# Editing a nanobody against an SH3 domain-containing protein

Our target is an SH3 domain-containing protein from Ktedonobacterales.

Here is its sequence: MNRPQADPRRTCHVTKDYQASSPDPISVEAYESFAVSEKRSAWEDNPAWIWVWCTDQRGKSGWMPKNIIHMDADTKVGMTSSAYNAIELTVTVGQKLTIEHEESGWYWCYDQLGNHGWVPISHVLILS

And our first template, a nanobody, numbered sequentially: QWQLVESGGGLVQAGGSLRLSCTASGFTLSNPPMGWYRQTAGNEREWVAWILNENFKIYADSVKGRFTISRDNAKNTVYLQMNSLKPEDTAVYYCAALKPPDSYVGLKLYWGQGTPVTVSS

Structure prediction before any mutation:
């Protein structure tokens, strides 16, 4: 069993189109170091959903949830305990997705073709 | 136990150059992130540079174009080449290394004892 929850996967359907913003963003392995910039964004103006602009050792950049970054405030370098990829899914209304986990206002999902990526929680509805 | 020892500090005239060295010992990881900080009296330590690998180095704006960080992985030694020095670069320079978290300890920043640099006008 890998890291997912013990219960069956949750599914959802897309209620609002979303277009992925970057085809090859930051991607790091567990404990791989990366540069941490001063740039911050609060998703949907929620102060609990802070994202940090970071750059990996390939020179690719992207948003990372502050909650998963291990760093001292003054180091400019961070790490994560698990692999992280900033790739997003392009999705259209009515599309069905499987949710693997949630972070700072987004779901890490996979589509019916097996592509993985982030989708805003506000753009989907959990199926019951 | 991780230990960092700096050397190469001293007195130099403005416009001059110095090369600082930092030798690491006790590391169980190869090639952790290593870097340099500096501190003037009465102020917080200020970040100067990090080296993550030979192709990924980052610098504070105040030193870009004048300072170069490099590493000899076989010797576990990091260097800071400081050119075009200014009186404002006067500080105690500290080597730093970043240890990733494990099951007992979180992310930890290790420091050397510091090497003083004085740039006279």
């Amino acid at each position: 069993m890998n890291r997912p929850q013990a219960d069956p996967r949750r599914t959802c359907h897309v209620t609002k189109d979303y277009q992925a913003s970057s085809p090859d963003p930051i991607s790091v392995e567990a404990y791989e170091s990366f540069a941490v910039s001063e740039k911050r964004s609060a998703w949907e103006d929620n102060p609990a959903w802070i994202w940090v602009w970071c750059t990996d050792q390939r020179g690719k950049s992207g948003w990372m949830p502050k909650n998963i970054i291990h760093m001292d405030a003054d180091t400019k370098v961070g790490m994560t305990s698990s692999a992280y990829n900033a790739i997003e899914l392009t999705v259209t209304v009515g599309q069905k997705l499987t949710i693997e986990h949630e972070e700072s206002g987004w779901y890490w999902c996979y589509d019916q073709l097996g592509n993985h990526g982030w989708v805003p929680i506000s753009h989907v509805l959990i199926l019951s | 136990q991780w230990q960092l020892v700096e050397s190469g500090g001293g007195l130099v005239q403005a416009g001059g150059s110095l090369r600082l060295s930092c030798t690491a010992s006790g590391f169980t990881l190869s090639n952790p992130p290593m870097g340099w900080y500096r501190q003037t009296a009465g102020n917080e330590r200020e970040w100067v540079a990090w080296i993550l690998n030979e192709n990924f180095k980052i610098y504070a704006d105040s030193v870009k174009g004048r300072f170069t960080i490099s590493r000899d992985n076989a010797k576990n030694t990091v260097y800071l080449q400081m050119n075009s020095l200014k009186p404002e670069d006067t500080a105690v320079y500290y080597c730093a290394a970043l240890k990733p978290p494990d099951s007992y300890v979180g992310l930890k920043l290790y420091w050397g004892q510091g090497t003083p640099v004085t740039v006279s006008s």

Every structure and binding effect I describe is computed, not measured.

## Mutant 1

We begin in the binder's CDR3 loop with Asp102Arg/Gly106Ser/Leu107Gln. Only Leu107 has steady contacts, with the target's His70, Met71 and Met79.

On this prediction, the edits would make binding far weaker. No reliable pose emerges, so contacts cannot tell us why.

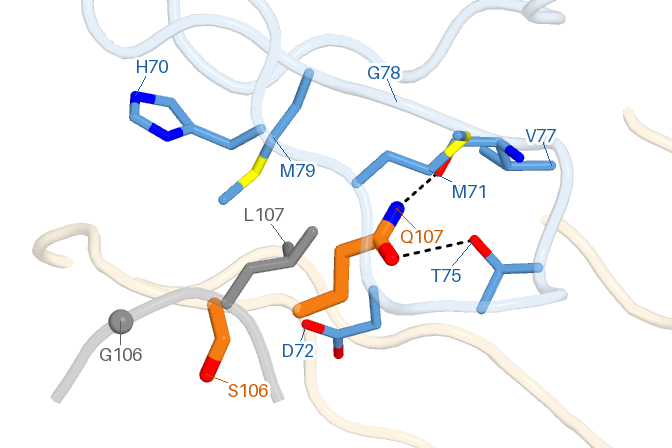
Leu107Gln and Gly106Ser, old side chains gray and new ones orange, with target residues including His70, Met71 and Met79 in blue. These views use one predicted model apiece and draw its polar contacts as dashes; the text goes by what most predictions agree on, which may be fewer bonds.

## Mutant 2

Next is Asp102Arg/Leu107Gln/Leu109Lys. Two edits return, and the third replaces a leucine resting on the target's Thr75.

This binder is predicted to stick far worse than the template, and its placement is uncertain. Both leucines turn polar together, but we cannot single out a cause.

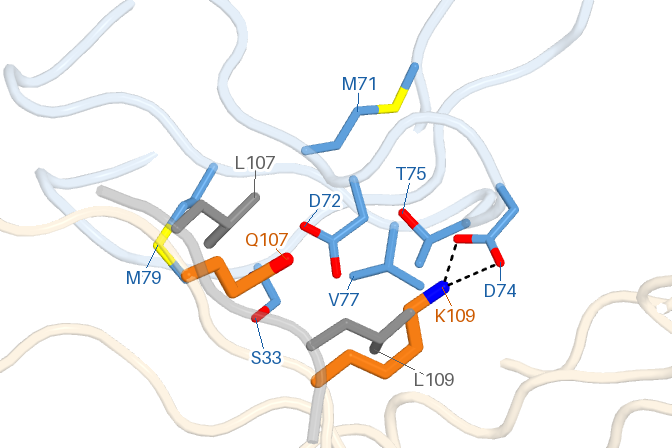
Leu107Gln and Leu109Lys with target Met71, Asp72, Thr75 and Met79.

## Mutant 3

Now take Leu98Tyr/Pro100Ile/Leu109Phe. The old residues meet the target's Val77, Met79 and Thr75, respectively.

For these edits, modelled binding is much lower, with no dependable pose. All three side chains grow, so crowding is plausible.

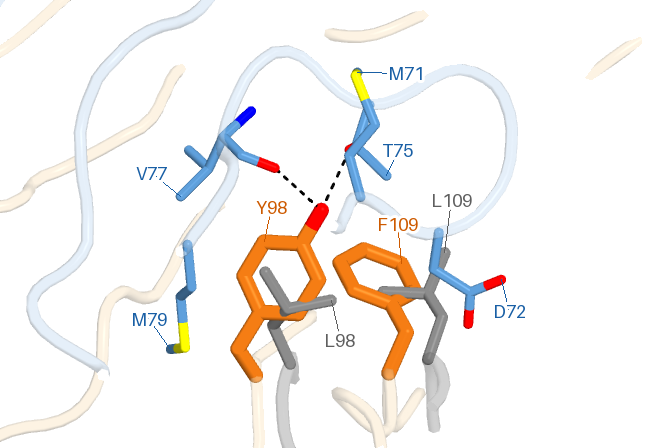
Leu98Tyr and Leu109Phe with target Thr75, Val77 and Met79.

## Mutant 4

Asn31Glu/Leu107Gln changes a CDR1 residue without steady contacts and the leucine on the target's methionines.

The predicted outcome, against the template, is a large loss, and the pose is unresolved. Glutamine recurs in three losses, which makes it suspect, though it never appears alone.

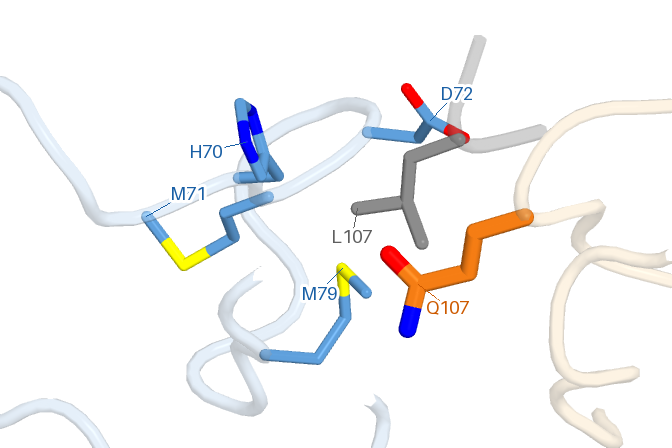
Leu107Gln with target His70, Met71, Asp72 and Met79.

## Mutant 5

Let's turn to CDR2 and Trp50Leu/Phe56Met. Trp50 lies against the target's Thr75 and Val77, hydrogen-bonding to the Thr75 backbone. Phe56 covers target Ala35, Thr55, Asp56 and Gln57.

These edits leave the computed hold far looser than the template's, without a clear pose. Both replacements are hydrophobic, suggesting that the shape of one or both rings matters.

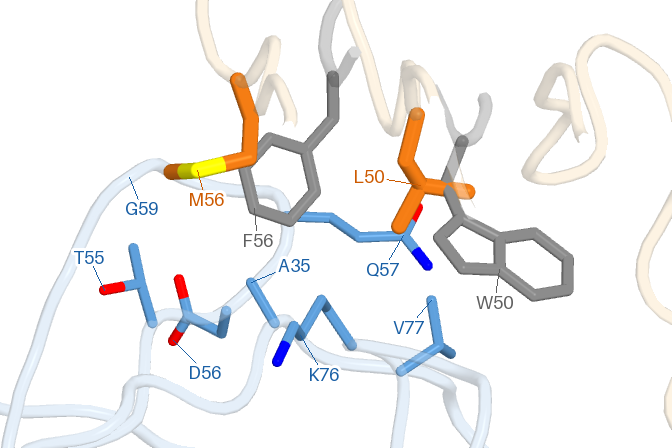
Phe56Met and Trp50Leu with target Ala35, Thr55, Gln57 and Val77.

## Mutant 6

Consider Leu52Tyr/Ile58Arg. Leu52 nestles against the target's Ser33, Phe34 and Gln57, and Ile58 against its Ala35.

Once these edits are in, expected affinity is much lower. We get no trustworthy pose; perhaps these spots cannot accommodate the added bulk or charge.

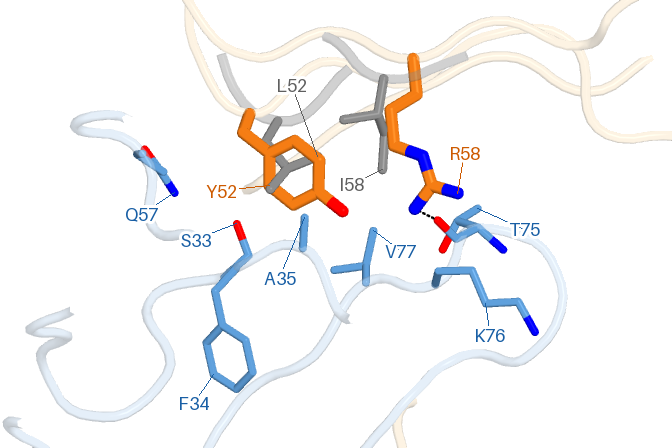
Leu52Tyr and Ile58Arg with target Ser33, Phe34, Ala35 and Gln57.

## Mutant 7

Leu52Ile/Pro100Val/Pro101Ile changes that same leucine and two prolines, the first on the target's Met79, the second on its Tyr31 and His70.

The prediction is that binding would be far weaker, with no settled pose. Everything stays nonpolar, so hydrophobicity alone seems insufficient. Branching closer to the backbone may spoil the fit.

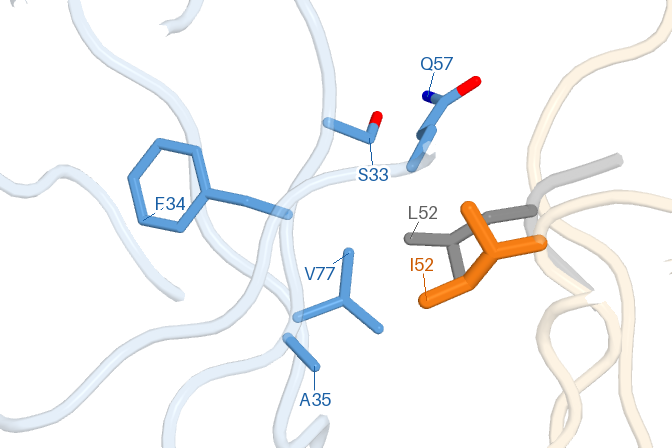
Leu52Ile with target Ser33, Phe34 and Gln57.

## Mutant 8

In Pro100Ala/Leu107Asp, both old residues touch the target's Met79, and the leucine also reaches its His70 and Met71.

This binder is predicted to stick about as well as the template, which we keep. Alanine only grazes the surface, and aspartate sits near the target's like-charged Asp72. New contacts may compensate: binder Leu52 reaches target Val77, and binder Lys108 meets target His70 and Met71.

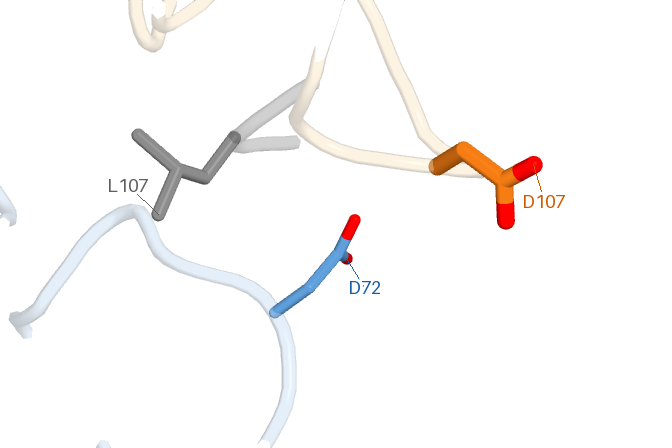
Leu107Asp with target Asp72, the old binder overlaid on the new pose.

## Mutant 9

Now Leu52Asp/Leu98Phe/Pro100Ser. The old residues contact the target around Phe34, at Val77 and at Met79, respectively.

Here, computed binding is far lower, and no convincing pose appears. Burying aspartate's charge could be costly, as could squeezing in phenylalanine.

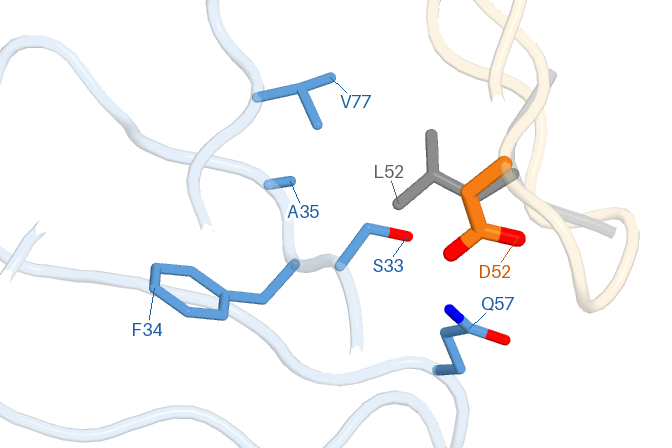
Leu52Asp, overlaid on the template's pose, with target Ser33, Phe34 and Gln57.

## Mutant 10

Phe56Tyr/Pro101Asn/Leu109Tyr alters the ring over the target's Thr55 to Gln57, the proline on its Tyr31 and His70, and the leucine on its Thr75.

Relative to the template, the predicted outcome is a heavy loss. Each edit adds a polar group to a packing contact, but without a reliable pose the cause stays open.

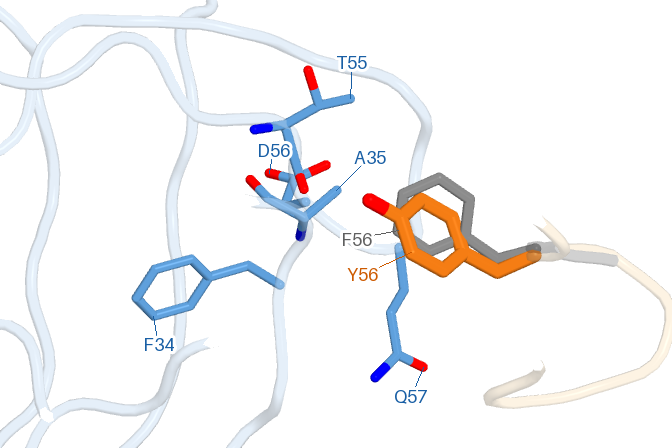
Phe56Tyr, overlaid on the template's pose, with target Thr55, Asp56 and Gln57.

## Mutant 11

Next, Asn53Gly/Pro100Thr/Gly106Ser. The asparagine hydrogen-bonds to the target's Gln57, the proline touches its Met79, and the glycine has no steady partner.

These edits leave the modelled hold far tighter, and this mutant becomes our template. Yet the hydrogen bond goes, and neither threonine nor serine makes steady contact. Binder Leu52 gains target Val77, while binder Phe56 loses target Ala35. The contacts don't explain such a gain; perhaps the loops settle more comfortably.

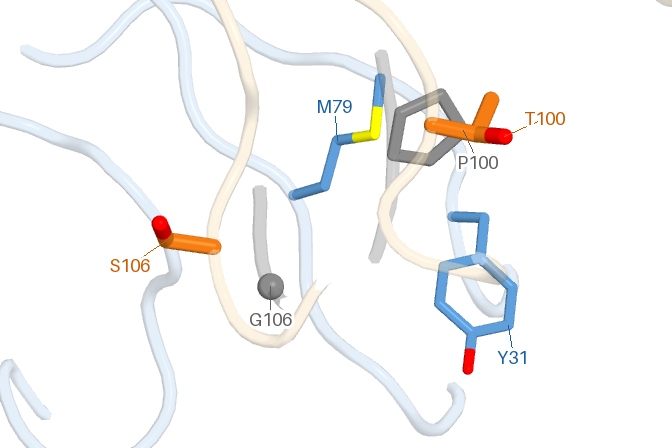
Pro100Thr and Gly106Ser with target Tyr31 and Met79.

## Mutant 12

Take Asp102Arg/Leu109Lys. The aspartate has no steady contact, and the leucine now only brushes the target's Thr75.

With these edits in, predicted affinity is higher, so we carry both into the template. Lys109 forms a salt bridge with the target's Asp72, a likely contributor, though Arg102 could help without steady contact. Binder Thr100 meets target Tyr31, and binder Tyr104 gains a backbone hydrogen bond to target His70, while binder Trp50 loses its hydrogen bond. Notice that mutant 2 also had both edits, so their company seems to matter.

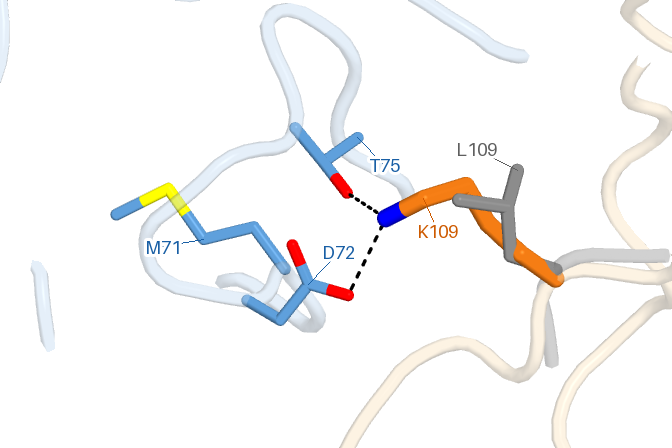
Leu109Lys with target Met71, Asp72 and Thr75.

## Mutant 13

Leu52Gln/Pro101Thr/Lys109Asn changes the leucine by the target's Phe34 and Val77, the proline on its Tyr31 and His70, and the lysine paired with its Asp72.

On this prediction, binding would be much weaker, with the pose undetermined. Asparagine cannot form a salt bridge, and glutamine may suit the leucine's niche poorly.

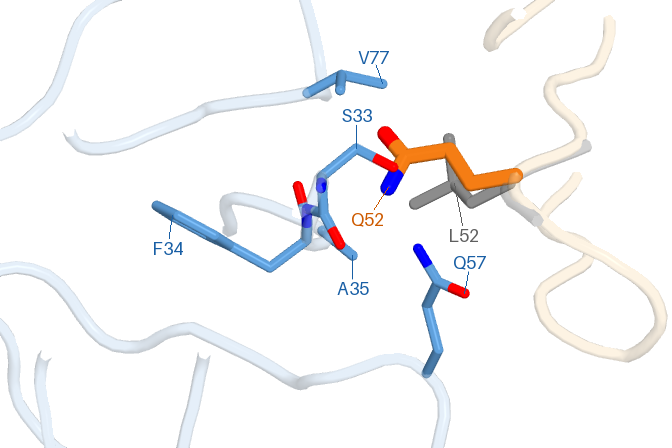
Leu52Gln, overlaid on the template's pose, with target Phe34, Gln57 and Val77.

## Mutant 14

In Trp50Gln/Pro101Tyr/Val105Thr, the tryptophan starts on the target's Val77 and the proline on its Tyr31 and His70. The valine skims that histidine.

This binder is expected to stick far worse than the template. Glutamine still reaches target Val77, but tyrosine only grazes Tyr31, and the backbone hydrogen bond to His70 disappears. Losing tryptophan's broad surface may matter even though a contact survives.

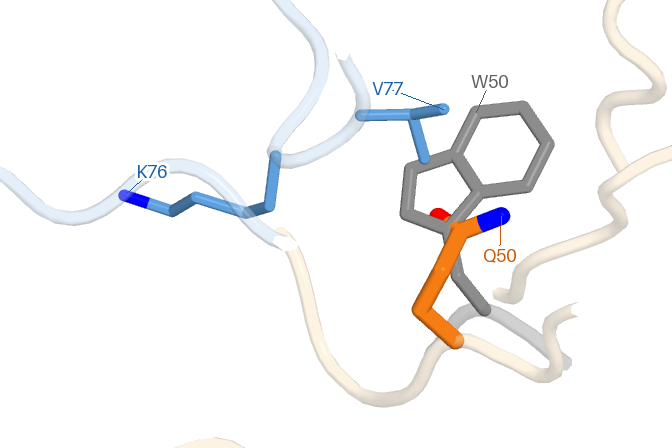
Trp50Gln with target Lys76 and Val77.

## Mutant 15

Now Pro101Ile/Ser103Glu/Tyr104Glu. All three old residues touch the target's His70, serine only lightly. The proline also meets its Tyr31, and the tyrosine its Ser81.

For these edits, computed binding is roughly steady, and the template stays. None of the new residues makes lasting contact, so this stretch seems dispensable. Binder Leu52, Phe56 and Arg102 may compensate by reaching target Ala35, Gly59 and Tyr31, respectively.

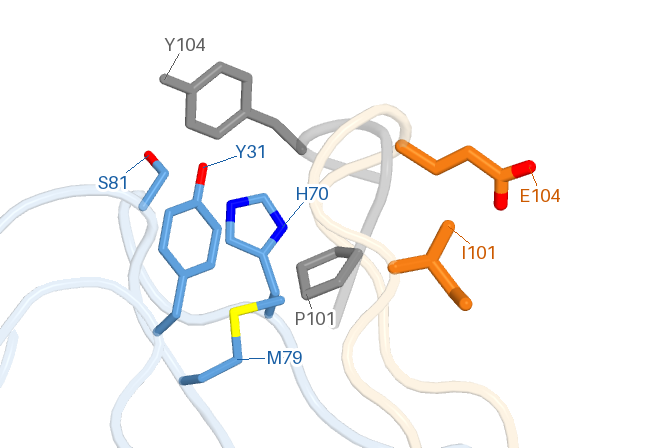
Pro101Ile and Tyr104Glu with target Tyr31, His70, Met79 and Ser81.

## Mutant 16

Leu52Tyr/Gly53Ser/Ile58Glu returns us to CDR2. The leucine and isoleucine cover the target's Ser33 to Ala35, and the glycine brushes its Ser33 and Gln57.

The predicted outcome is a large loss against the template, with no credible pose. Both charges at binder position 58 have now fared badly, but always alongside Leu52Tyr, whose bulk could explain both results.

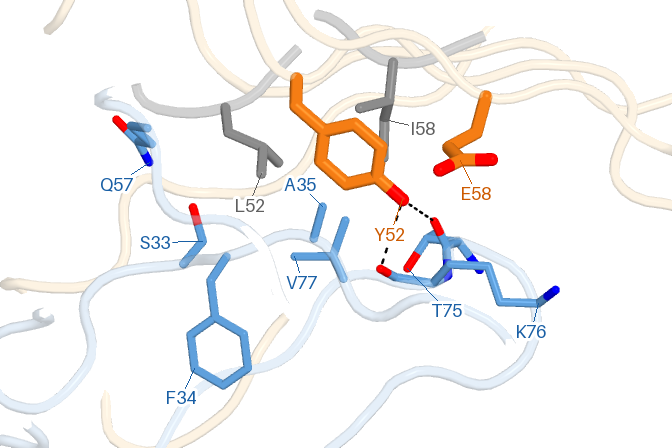
Leu52Tyr and Ile58Glu with target Ser33, Phe34, Ala35 and Val77.

## Mutant 17

Consider Gly53Pro/Tyr104Asn. The glycine makes only glancing contact, while the tyrosine rests on the target's His70 and Ser81, with a backbone hydrogen bond to the histidine.

The pair leaves the modelled hold far looser than the template's. Both replacements merely skim the target, although binder Glu54 gains a backbone hydrogen bond to target Gln57. Since mutant 15 manages without the tyrosine, I suspect proline's rigid backbone.

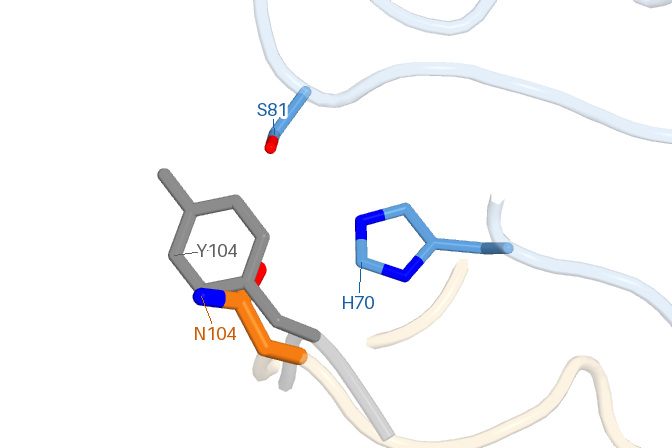
Tyr104Asn with target His70 and Ser81.

## Mutant 18

Here is Trp50Met/Val105Ser/Ser106Tyr. The tryptophan lies on the target's Val77; the valine and serine lightly touch its His70 and Met71, respectively.

Once these edits are in, predicted affinity is much lower. Methionine keeps the Val77 contact, and the new serine makes a backbone hydrogen bond to target His70. But binder Pro101 loses that histidine, and binder Leu107 loses target Gly78. Again, the missing ring is a possible cause.

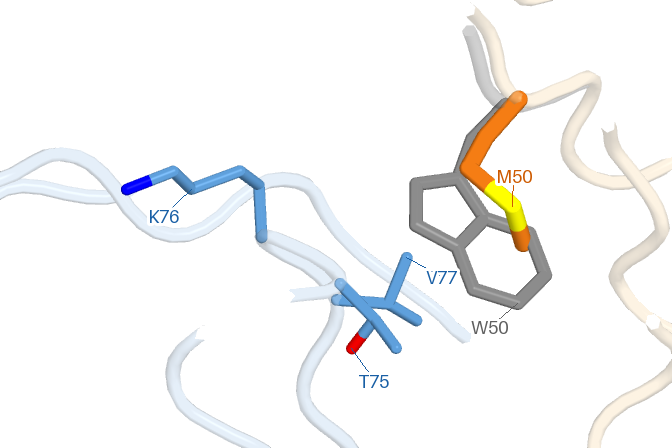
Trp50Met with target Thr75, Lys76 and Val77.

## What this target wants

Our best design is mutant 12, carrying Asn53Gly/Pro100Thr/Asp102Arg/Gly106Ser/Leu109Lys. It is predicted to bind far better than the start, with a confidently modelled interface.

Its sequence is: QWQLVESGGGLVQAGGSLRLSCTASGFTLSNPPMGWYRQTAGNEREWVAWILGENFKIYADSVKGRFTISRDNAKNTVYLQMNSLKPEDTAVYYCAALKTPRSYVSLKKYWGQGTPVTVSS

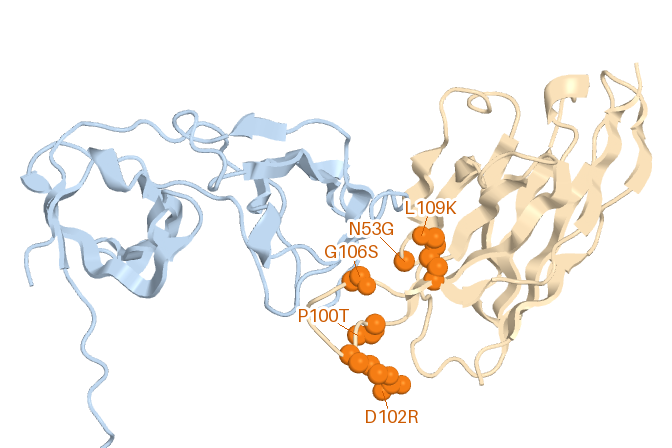
The final complex, target pale blue and binder pale orange, with side chains that differ from the start as orange spheres.

Because edits always come in groups, the lessons for single positions are inferences. The predictions favor a hydrophobic core of binder Trp50, Leu52 and Leu98 around the target's Val77, flanked by aromatic Phe56 on its Thr55 and Gln57 and aliphatic Ile58 on its Ala35. They also favor flexible glycine at binder position 53 and a positive side chain at 109, facing the target's Asp72.

Binder positions 100, 101, 104 and 107, around the target's Tyr31, His70 and Met79, tolerate some changes, apparently when other contacts compensate. The predictions argue against glutamine at 107, proline at 53 and, above all, reshaping or adding polarity to the core and its flanks: every mutant that edits those residues fares far worse.